Editing a minibinder against a DUF7041 protein

The target is the DUF7041 domain-containing protein from Araneus ventricosus.

Target sequence: MPNSADIRLSESSNSSADVSAVAIKTPAFWSDKPELWFAQLESQFALGNIPVDSTKFHYVIATLNSDDLTCVSDLVLNPFQTDSYNSLKTRLIAQNADSESVRLRKLLSGMELGDKKPSTLLYAMKSLASDGISPELLKSLWMQRLPIQIQQILSVSGDNLQALSKMADSIFEIS

Starting binder sequence: SGGDEEEARKERIRRKIELLEFMIRAYQKAIRFIQMLMRGMSDEEKEFPREHIRMLRQEIIEHRREIRRLQRML

This is the structural model for those sequences.
Amino acid sequence: MPNSADIRLSESSNSSADVSAVAIKTPAFWSDKPELWFAQLESQFALGNIPVDSTKFHYVIATLNSDDLTCVSDLVLNPFQTDSYNSLKTRLIAQNADSESVRLRKLLSGMELGDKKPSTLLYAMKSLASDGISPELLKSLWMQRLPIQIQQILSVSGDNLQALSKMADSIFEIS
Amino acid sequence: SGGDEEEARKERIRRKIELLEFMIRAYQKAIRFIQMLMRGMSDEEKEFPREHIRMLRQEIIEHRREIRRLQRML
């Protein structure tokens, strides 16, 4: 049935009027100048009459290299996000704006367990961290976001992080 | 002139086809990426990604239909 977004371009389905091809000429994502890249892309969207959120989102996805795409994997996996383009834009700017400190700040203060399973939170944190954070730091940050009961049980295990995340999920489901 | 207007109309149609083809490739890339990530998930965790893939596949079908319609207008 209906889509989460109208992916057909611009104003209507069957009109041949006023469809621009200008947006097709956008370069691959510039991770070193993400704000400038989005500025030119949004100009292209305006000129091409591309207002639909899902279309903009997938346009950006097509331009990302493997590393950047992995960093936003949680956004790609969640089909019910509102305002998905702006979420993607904000994440890419924050992650790539010359500052590992922006990513570190988000990891230190911006991620909460909420309604998610511990493994889902870990997945989101790995996506944000990419390859810029040591495995030991990532584990410590992730564990800090779990209920204290789960932290205490996991602290006596010598297992790798994937095994710990499965164990955490099992404990979380009981509690 | 009428000829110039007809060429302009055809060029606009060609450009729309090109963009729809790009968007189909973008959806296919997203599907492949989602499928790769799902290999590490439990069946319960796969519920939402599966729905997303279904929606993207439907968009591909609709875009292919629109491309065929536009090609007939050339």
């Amino acid at each position: 049935m209906p889509n989460s977004a109208d992916i057909r371009l611009s104003e209507s389905s069957n009109s041949s009027a006023d469809v621009s091809a200008v947006a097709i000429k956008t370069p691959a994502f510039w991770s070193d100048k993400p704000e400038l890249w989005f500025a030119q892309l949004e100009s292209q969207f305006a000129l091409g009459n591309i207002p639909v959120d899902s279309t903009k989102f997938h346009y950006v996805i097509a331009t990302l290299n493997s590393d950047d795409l992995t960093c936003v994997s949680d956004l790609v996996l969640n089909p019910f996000q509102t305002d998905s383009y702006n979420s993607l834009k904000t994440r890419l700017i924050a992650q790539n704006a010359d500052s590992e400190s922006v990513r570190l700040r988000k990891l230190l203060s911006g991620m909460e367990l909420g309604d998610k399973k511990p493994s889902t939170l870990l997945y989101a944190m790995k996506s944000l961290a990419s390859d810029g954070i040591s495995p030991e730091l990532l584990k410590s940050l992730w564990m800090q976001r779990l209920p204290i009961q789960i932290q205490q049980i996991l602290s006596v295990s010598g297992d790798n992080l994937q095994a710990l995340s499965k164990m955490a999920d099992s404990i979380f489901e009981i509690s | 002139s009428g000829g110039d207007e007809e060429e302009a109309r055809k060029e606009r149609i060609r450009r729309k086809i090109e963009l729809l083809e790009f968007m189909i490739r973008a959806y296919q890339k997203a599907i492949r990426f989602i499928q790769m990530l799902m290999r590490g998930m439990s069946d319960e965790e796969k519920e939402f990604p599966r729905e997303h893939i279904r929606m993207l596949r439907q968009e591909i079908i609709e875009h292919r239909r629109e491309i065929r319609r536009l090609q007939r207008m050339l």

All structures and binding effects described here are predicted by computer, not measured in a laboratory.

1. Q: Is the design with K29->L and F48->P a poorer binder than the starting design? A: Yes, it is predicted to be far poorer. Binder K29 hydrogen-bonds to the backbone of target I61, A62 and L64, while binder F48 rests on target F80. Leucine cannot make those bonds and proline may distort helix 2, so either edit could be responsible. The start remains the working design.

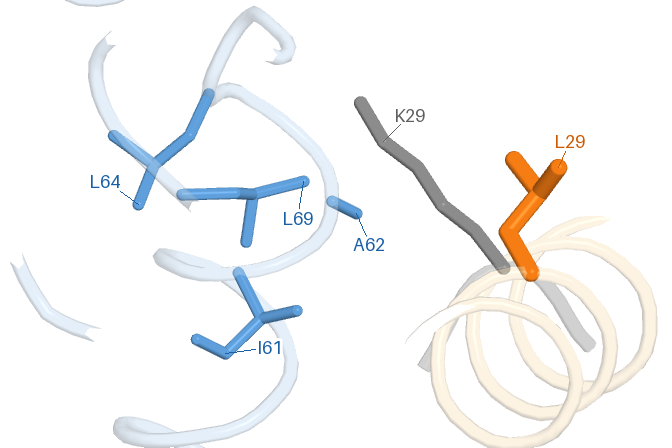
K29->L near target I61, A62 and L64, with the old side chain gray, the new one orange and target residues blue. Only one of the repeated predictions is pictured each time, with dashes for its possible hydrogen bonds; the text follows the consensus of the predictions, so the two can differ.

2. Q: What happens to affinity when I34->W is introduced? A: Predicted affinity falls sharply, and the edit is dropped. Binder I34, in helix 1, fits against target V76 and L77. Tryptophan may be too bulky there, though the design has no reliable bound structure to confirm it.

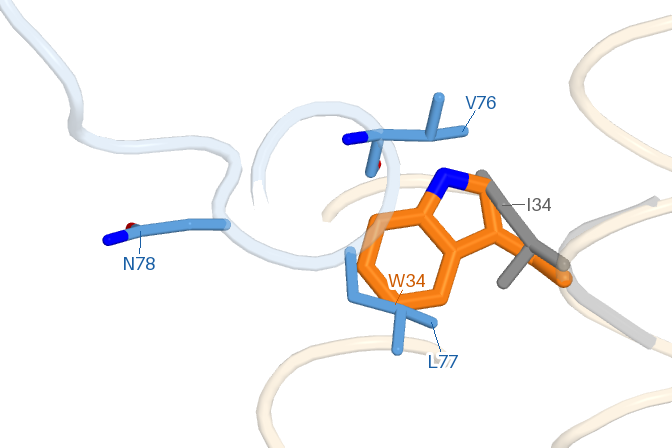
I34->W overlaid on the working design's pose, beside target V76, L77 and N78.

3. Q: How do F22->R and E59->L change binding? A: They erode predicted binding, and neither is kept. Binder F22, in helix 1, lies against target Y59 and A62, and binder E59, in helix 2, touches target I7. A charged arginine may suit the F22 site poorly, but the new contacts are uncertain and the edits' effects cannot be separated.

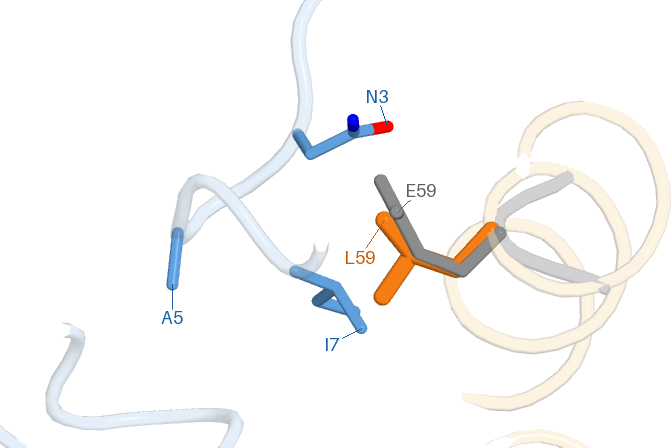
E59->L overlaid on the working design's pose, near target N3, A5 and I7.

4. Q: Do E62->A and R69->N make a poorer binder than the working design? A: No, the prediction is a roughly equivalent one. In helix 2, binder E62 gives up a salt bridge to target R8, but binder E59 takes it over, which may offset the loss. Binder position 69 has no lasting target contact before or after. The working design is unchanged.

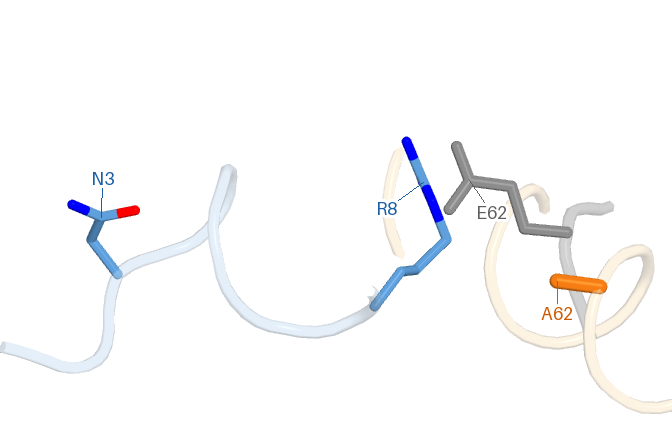
E62->A with target N3 and R8.

5. Q: What happens to affinity with K29->L and F33->A? A: Computed affinity drops steeply, so both are set aside. The binder loses the hydrogen-bonding amine of K29 along with the ring of F33, which spans target L69, T70, S73 and V76. Either loss from helix 1 could explain why no clear binding mode emerges.

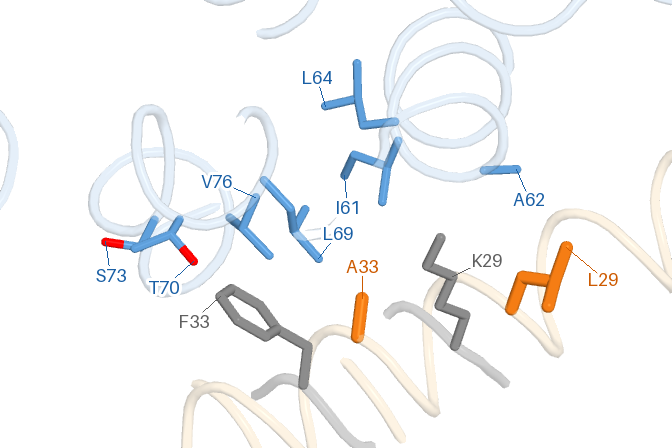
F33->A and K29->L among target I61, A62, L64, L69, T70, S73 and V76.

6. Q: How does L19->F change binding? A: It boosts predicted binding. Binder L19, in helix 1, only grazes target I50 and Y59, whereas phenylalanine settles against target I50 and T55. The larger ring seems to fill space that leucine leaves open. L19->F joins the working design.

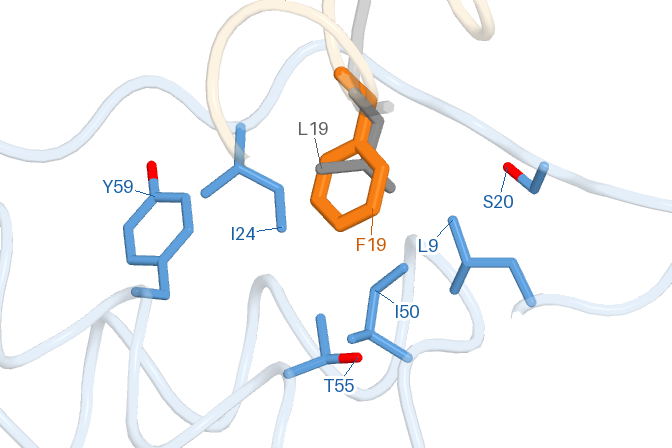
L19->F with target I24, I50, T55 and Y59.

7. Q: Is the I34->F design a poorer binder than the working design? A: Yes, a far poorer one by prediction, and I34 stays. As with tryptophan, no dependable complex emerges. Both results suggest that the space beside target V76 and L77 suits a compact, branched side chain better than an aromatic ring.

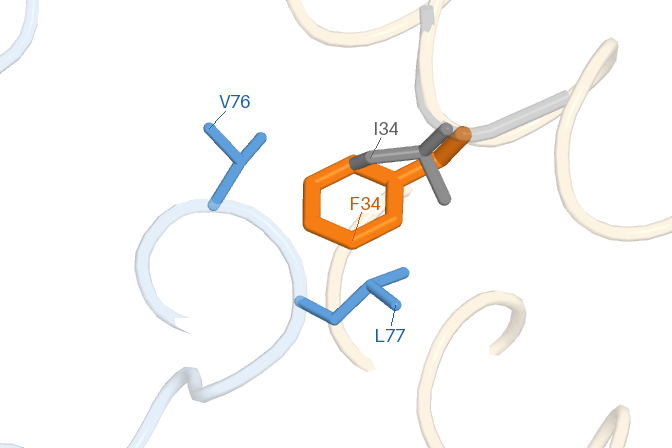
I34->F overlaid on the working design's pose, next to target V76 and L77.

8. Q: What happens to affinity when R15->Y and Y27->S are introduced? A: Modelled affinity falls greatly, and neither is kept. In helix 1, binder R15 skims target A21, V22 and A23, while binder Y27 leans on target H58. Serine probably cannot replace that ring contact, but the new arrangement is uncertain and tyrosine at 15 may also contribute.

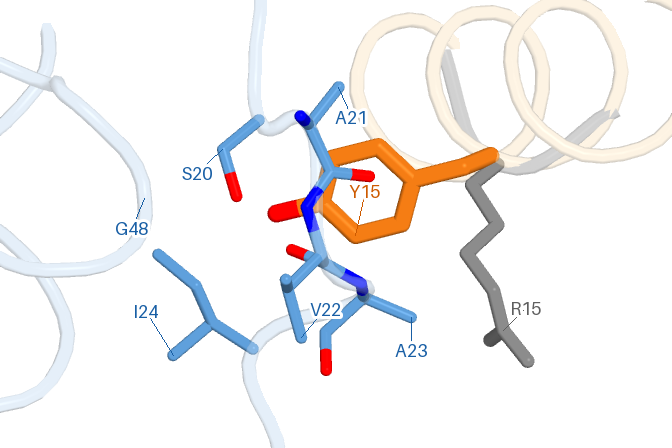
R15->Y overlaid on the working design's pose, near target A21, V22 and A23.

9. Q: How does F22->L change binding? A: It severely erodes predicted binding, so F22 stays. Leucine still reaches target Y59 but no longer meets target A62. The binder also shifts, and its F48 parts from target F80. The broad ring may help seat the whole binder.

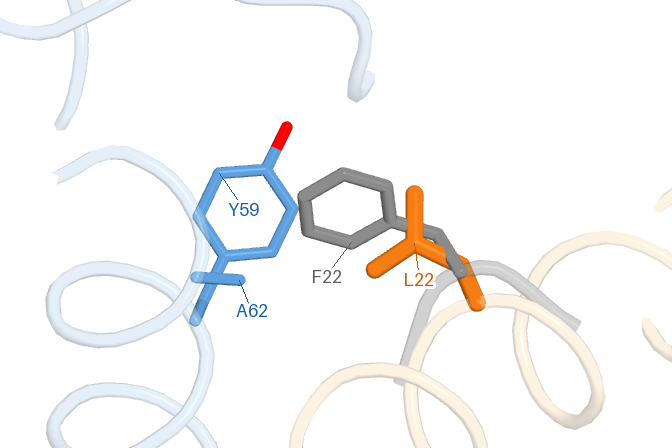
F22->L with target Y59 and A62.

10. Q: Does K29->L alone make a poorer binder than the working design? A: Yes, it is predicted to be far poorer and is discarded. Lysine's amine can donate hydrogen bonds to the backbone of target I61, A62 and L64. Leucine has no such group, and the binder finds no convincing placement. These bonds appear to be an anchor, and this edit could be enough to account for designs 1 and 5.

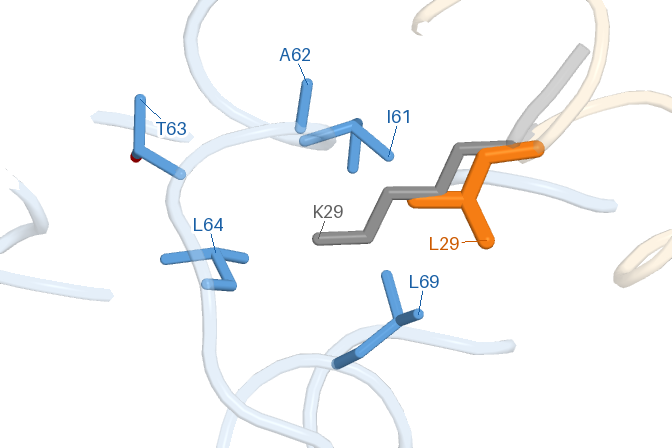
K29->L beside target I61, A62, T63 and L64.

11. Q: What happens to affinity when K29->L is paired with E66->N? A: Predicted affinity again falls far below that of the working design, which is retained. Binder E66, in helix 2, has no persistent target contact, and asparagine there does not appear to make up for the missing lysine.

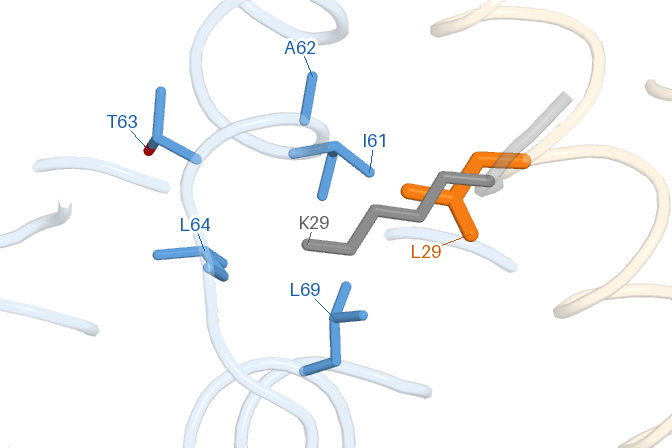
K29->L with target I61, A62, T63, L64 and L69.

12. Q: How does F33->Y change binding? A: It greatly erodes computed binding and is dropped. Tyrosine adds only a hydroxyl to the ring lying against target L69, T70, S73 and V76. That group may be crowded or buried without a partner, although the new contacts are too uncertain to tell.

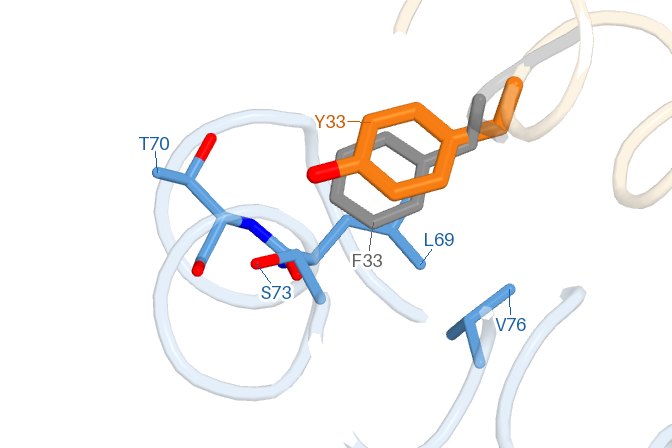
F33->Y among target L69, T70, S73 and V76.

13. Q: Is the M55->L design a poorer binder than the working design? A: No, it is predicted to be about equivalent, and M55 stays. This helix 2 residue only brushes target P79, and leucine makes no lasting contact. The binder shifts and its F48 leaves target F80. The contacts do not explain why this costs so little.

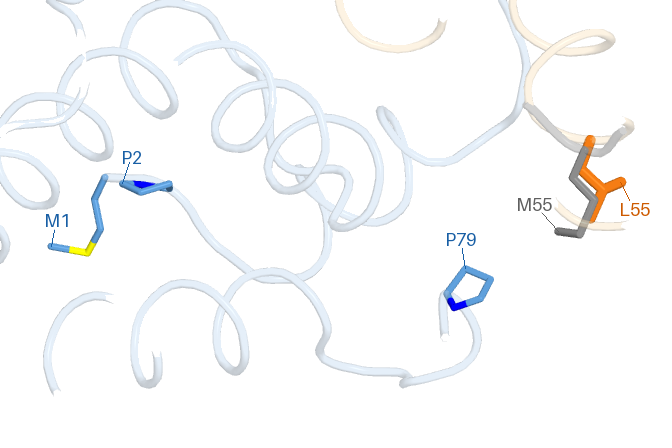
M55->L near target M1, P2 and P79.

14. Q: What happens to affinity with R15->Q and F48->I? A: Predicted affinity rises sharply. Binder Q15 sits against target A23, which arginine only skimmed, and binder I48 meets target N78 and F80, where phenylalanine met P79 and F80. Elsewhere, binder F19 gains target I24 and Y59, and binder M23 gains target Y59, while binder A26 leaves target H58 and binder I34 leaves target L77. Helix 1 may be better seated, though neither edit can take sole credit. Both enter the working design.

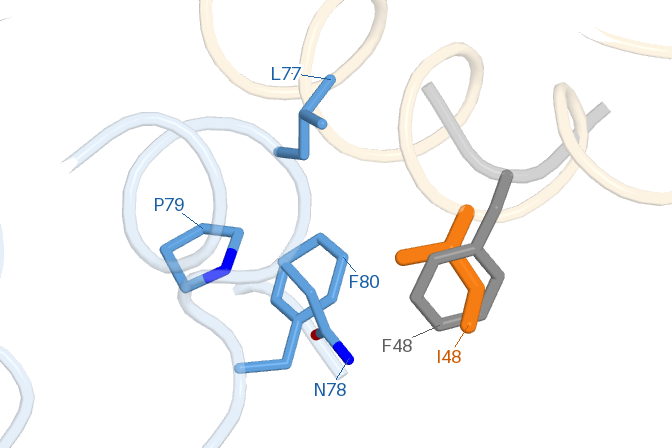
F48->I with target L77, N78, P79 and F80.

15. Q: How do K16->R and P49->M change binding? A: They strongly erode predicted binding, and neither is kept. In the working design, binder K16 has no stable target contact, while binder P49 rests on target L77. Proline's rigid ring may shape the early part of helix 2, but the new fit is unresolved and the arginine cannot be ruled out as a cause.

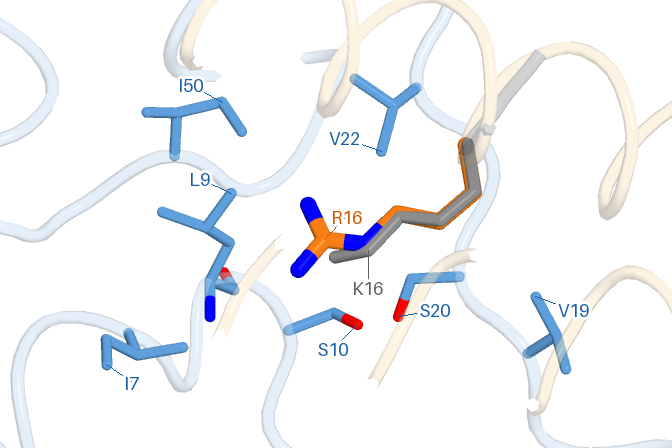
K16->R overlaid on the working design's pose, near target L9, V19 and V22.

16. Q: Is the E59->W design a poorer binder than the working design? A: No, its expected binding is about the same, and E59 stays. This binder glutamate has no regular target partner in the working design. Tryptophan reaches target S54, but laying a ring on that small polar residue seems to add little.

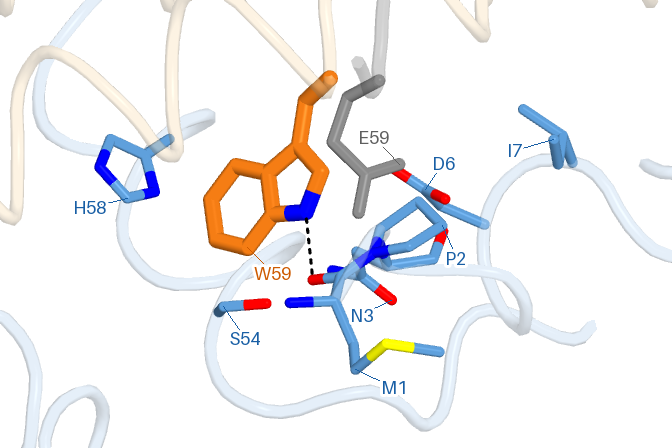
E59->W with target I7, S54 and H58.

The best design overall is design 14, which carries R15->Q, L19->F and F48->I. It is predicted to bind far better than the start, with a confidently modelled interface.

Final binder sequence: SGGDEEEARKERIRQKIEFLEFMIRAYQKAIRFIQMLMRGMSDEEKEIPREHIRMLRQEIIEHRREIRRLQRML

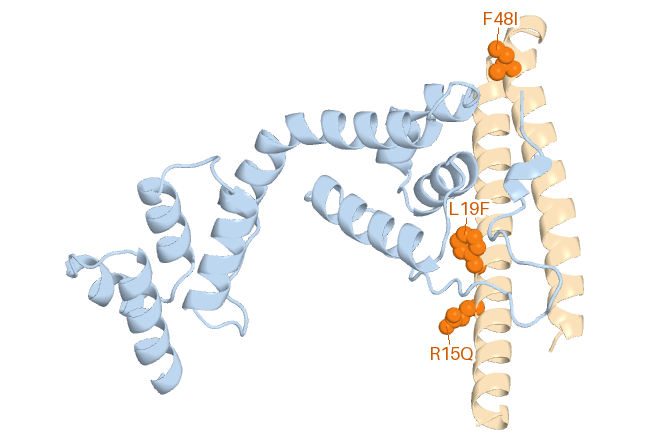
The final complex, with the target pale blue, the binder pale orange and the side chains from R15->Q, L19->F and F48->I as orange spheres.

Against this target, the predictions favor a largely hydrophobic face on helix 1 with a lysine anchor. Binder K29 bonds to the backbone of target I61, A62 and L64. Phenylalanine suits binder position 19 (against target I24, I50, T55 and Y59), position 22 (against target Y59 and A62) and position 33 (against target L69, S73 and V76). Binder M23 and Y27 cover target H58, while the nonaromatic binder residues I34, L37, M41 and P49 line the patch around target V76 and L77.

On helix 2, binder I48, E51 and H52 gather around target F80, with H52 also hydrogen-bonding to target H58 and the V76 backbone. Binder Q15 and I48 are favored as a pair, and the edits tried at binder positions 55, 62 and 69, like tryptophan at 59, make little difference. The predictions argue against leucine at binder 22 or 29, tyrosine at 33 and aromatic rings at 34. They also suggest caution in replacing binder Y27 or P49, though that evidence comes only from paired edits.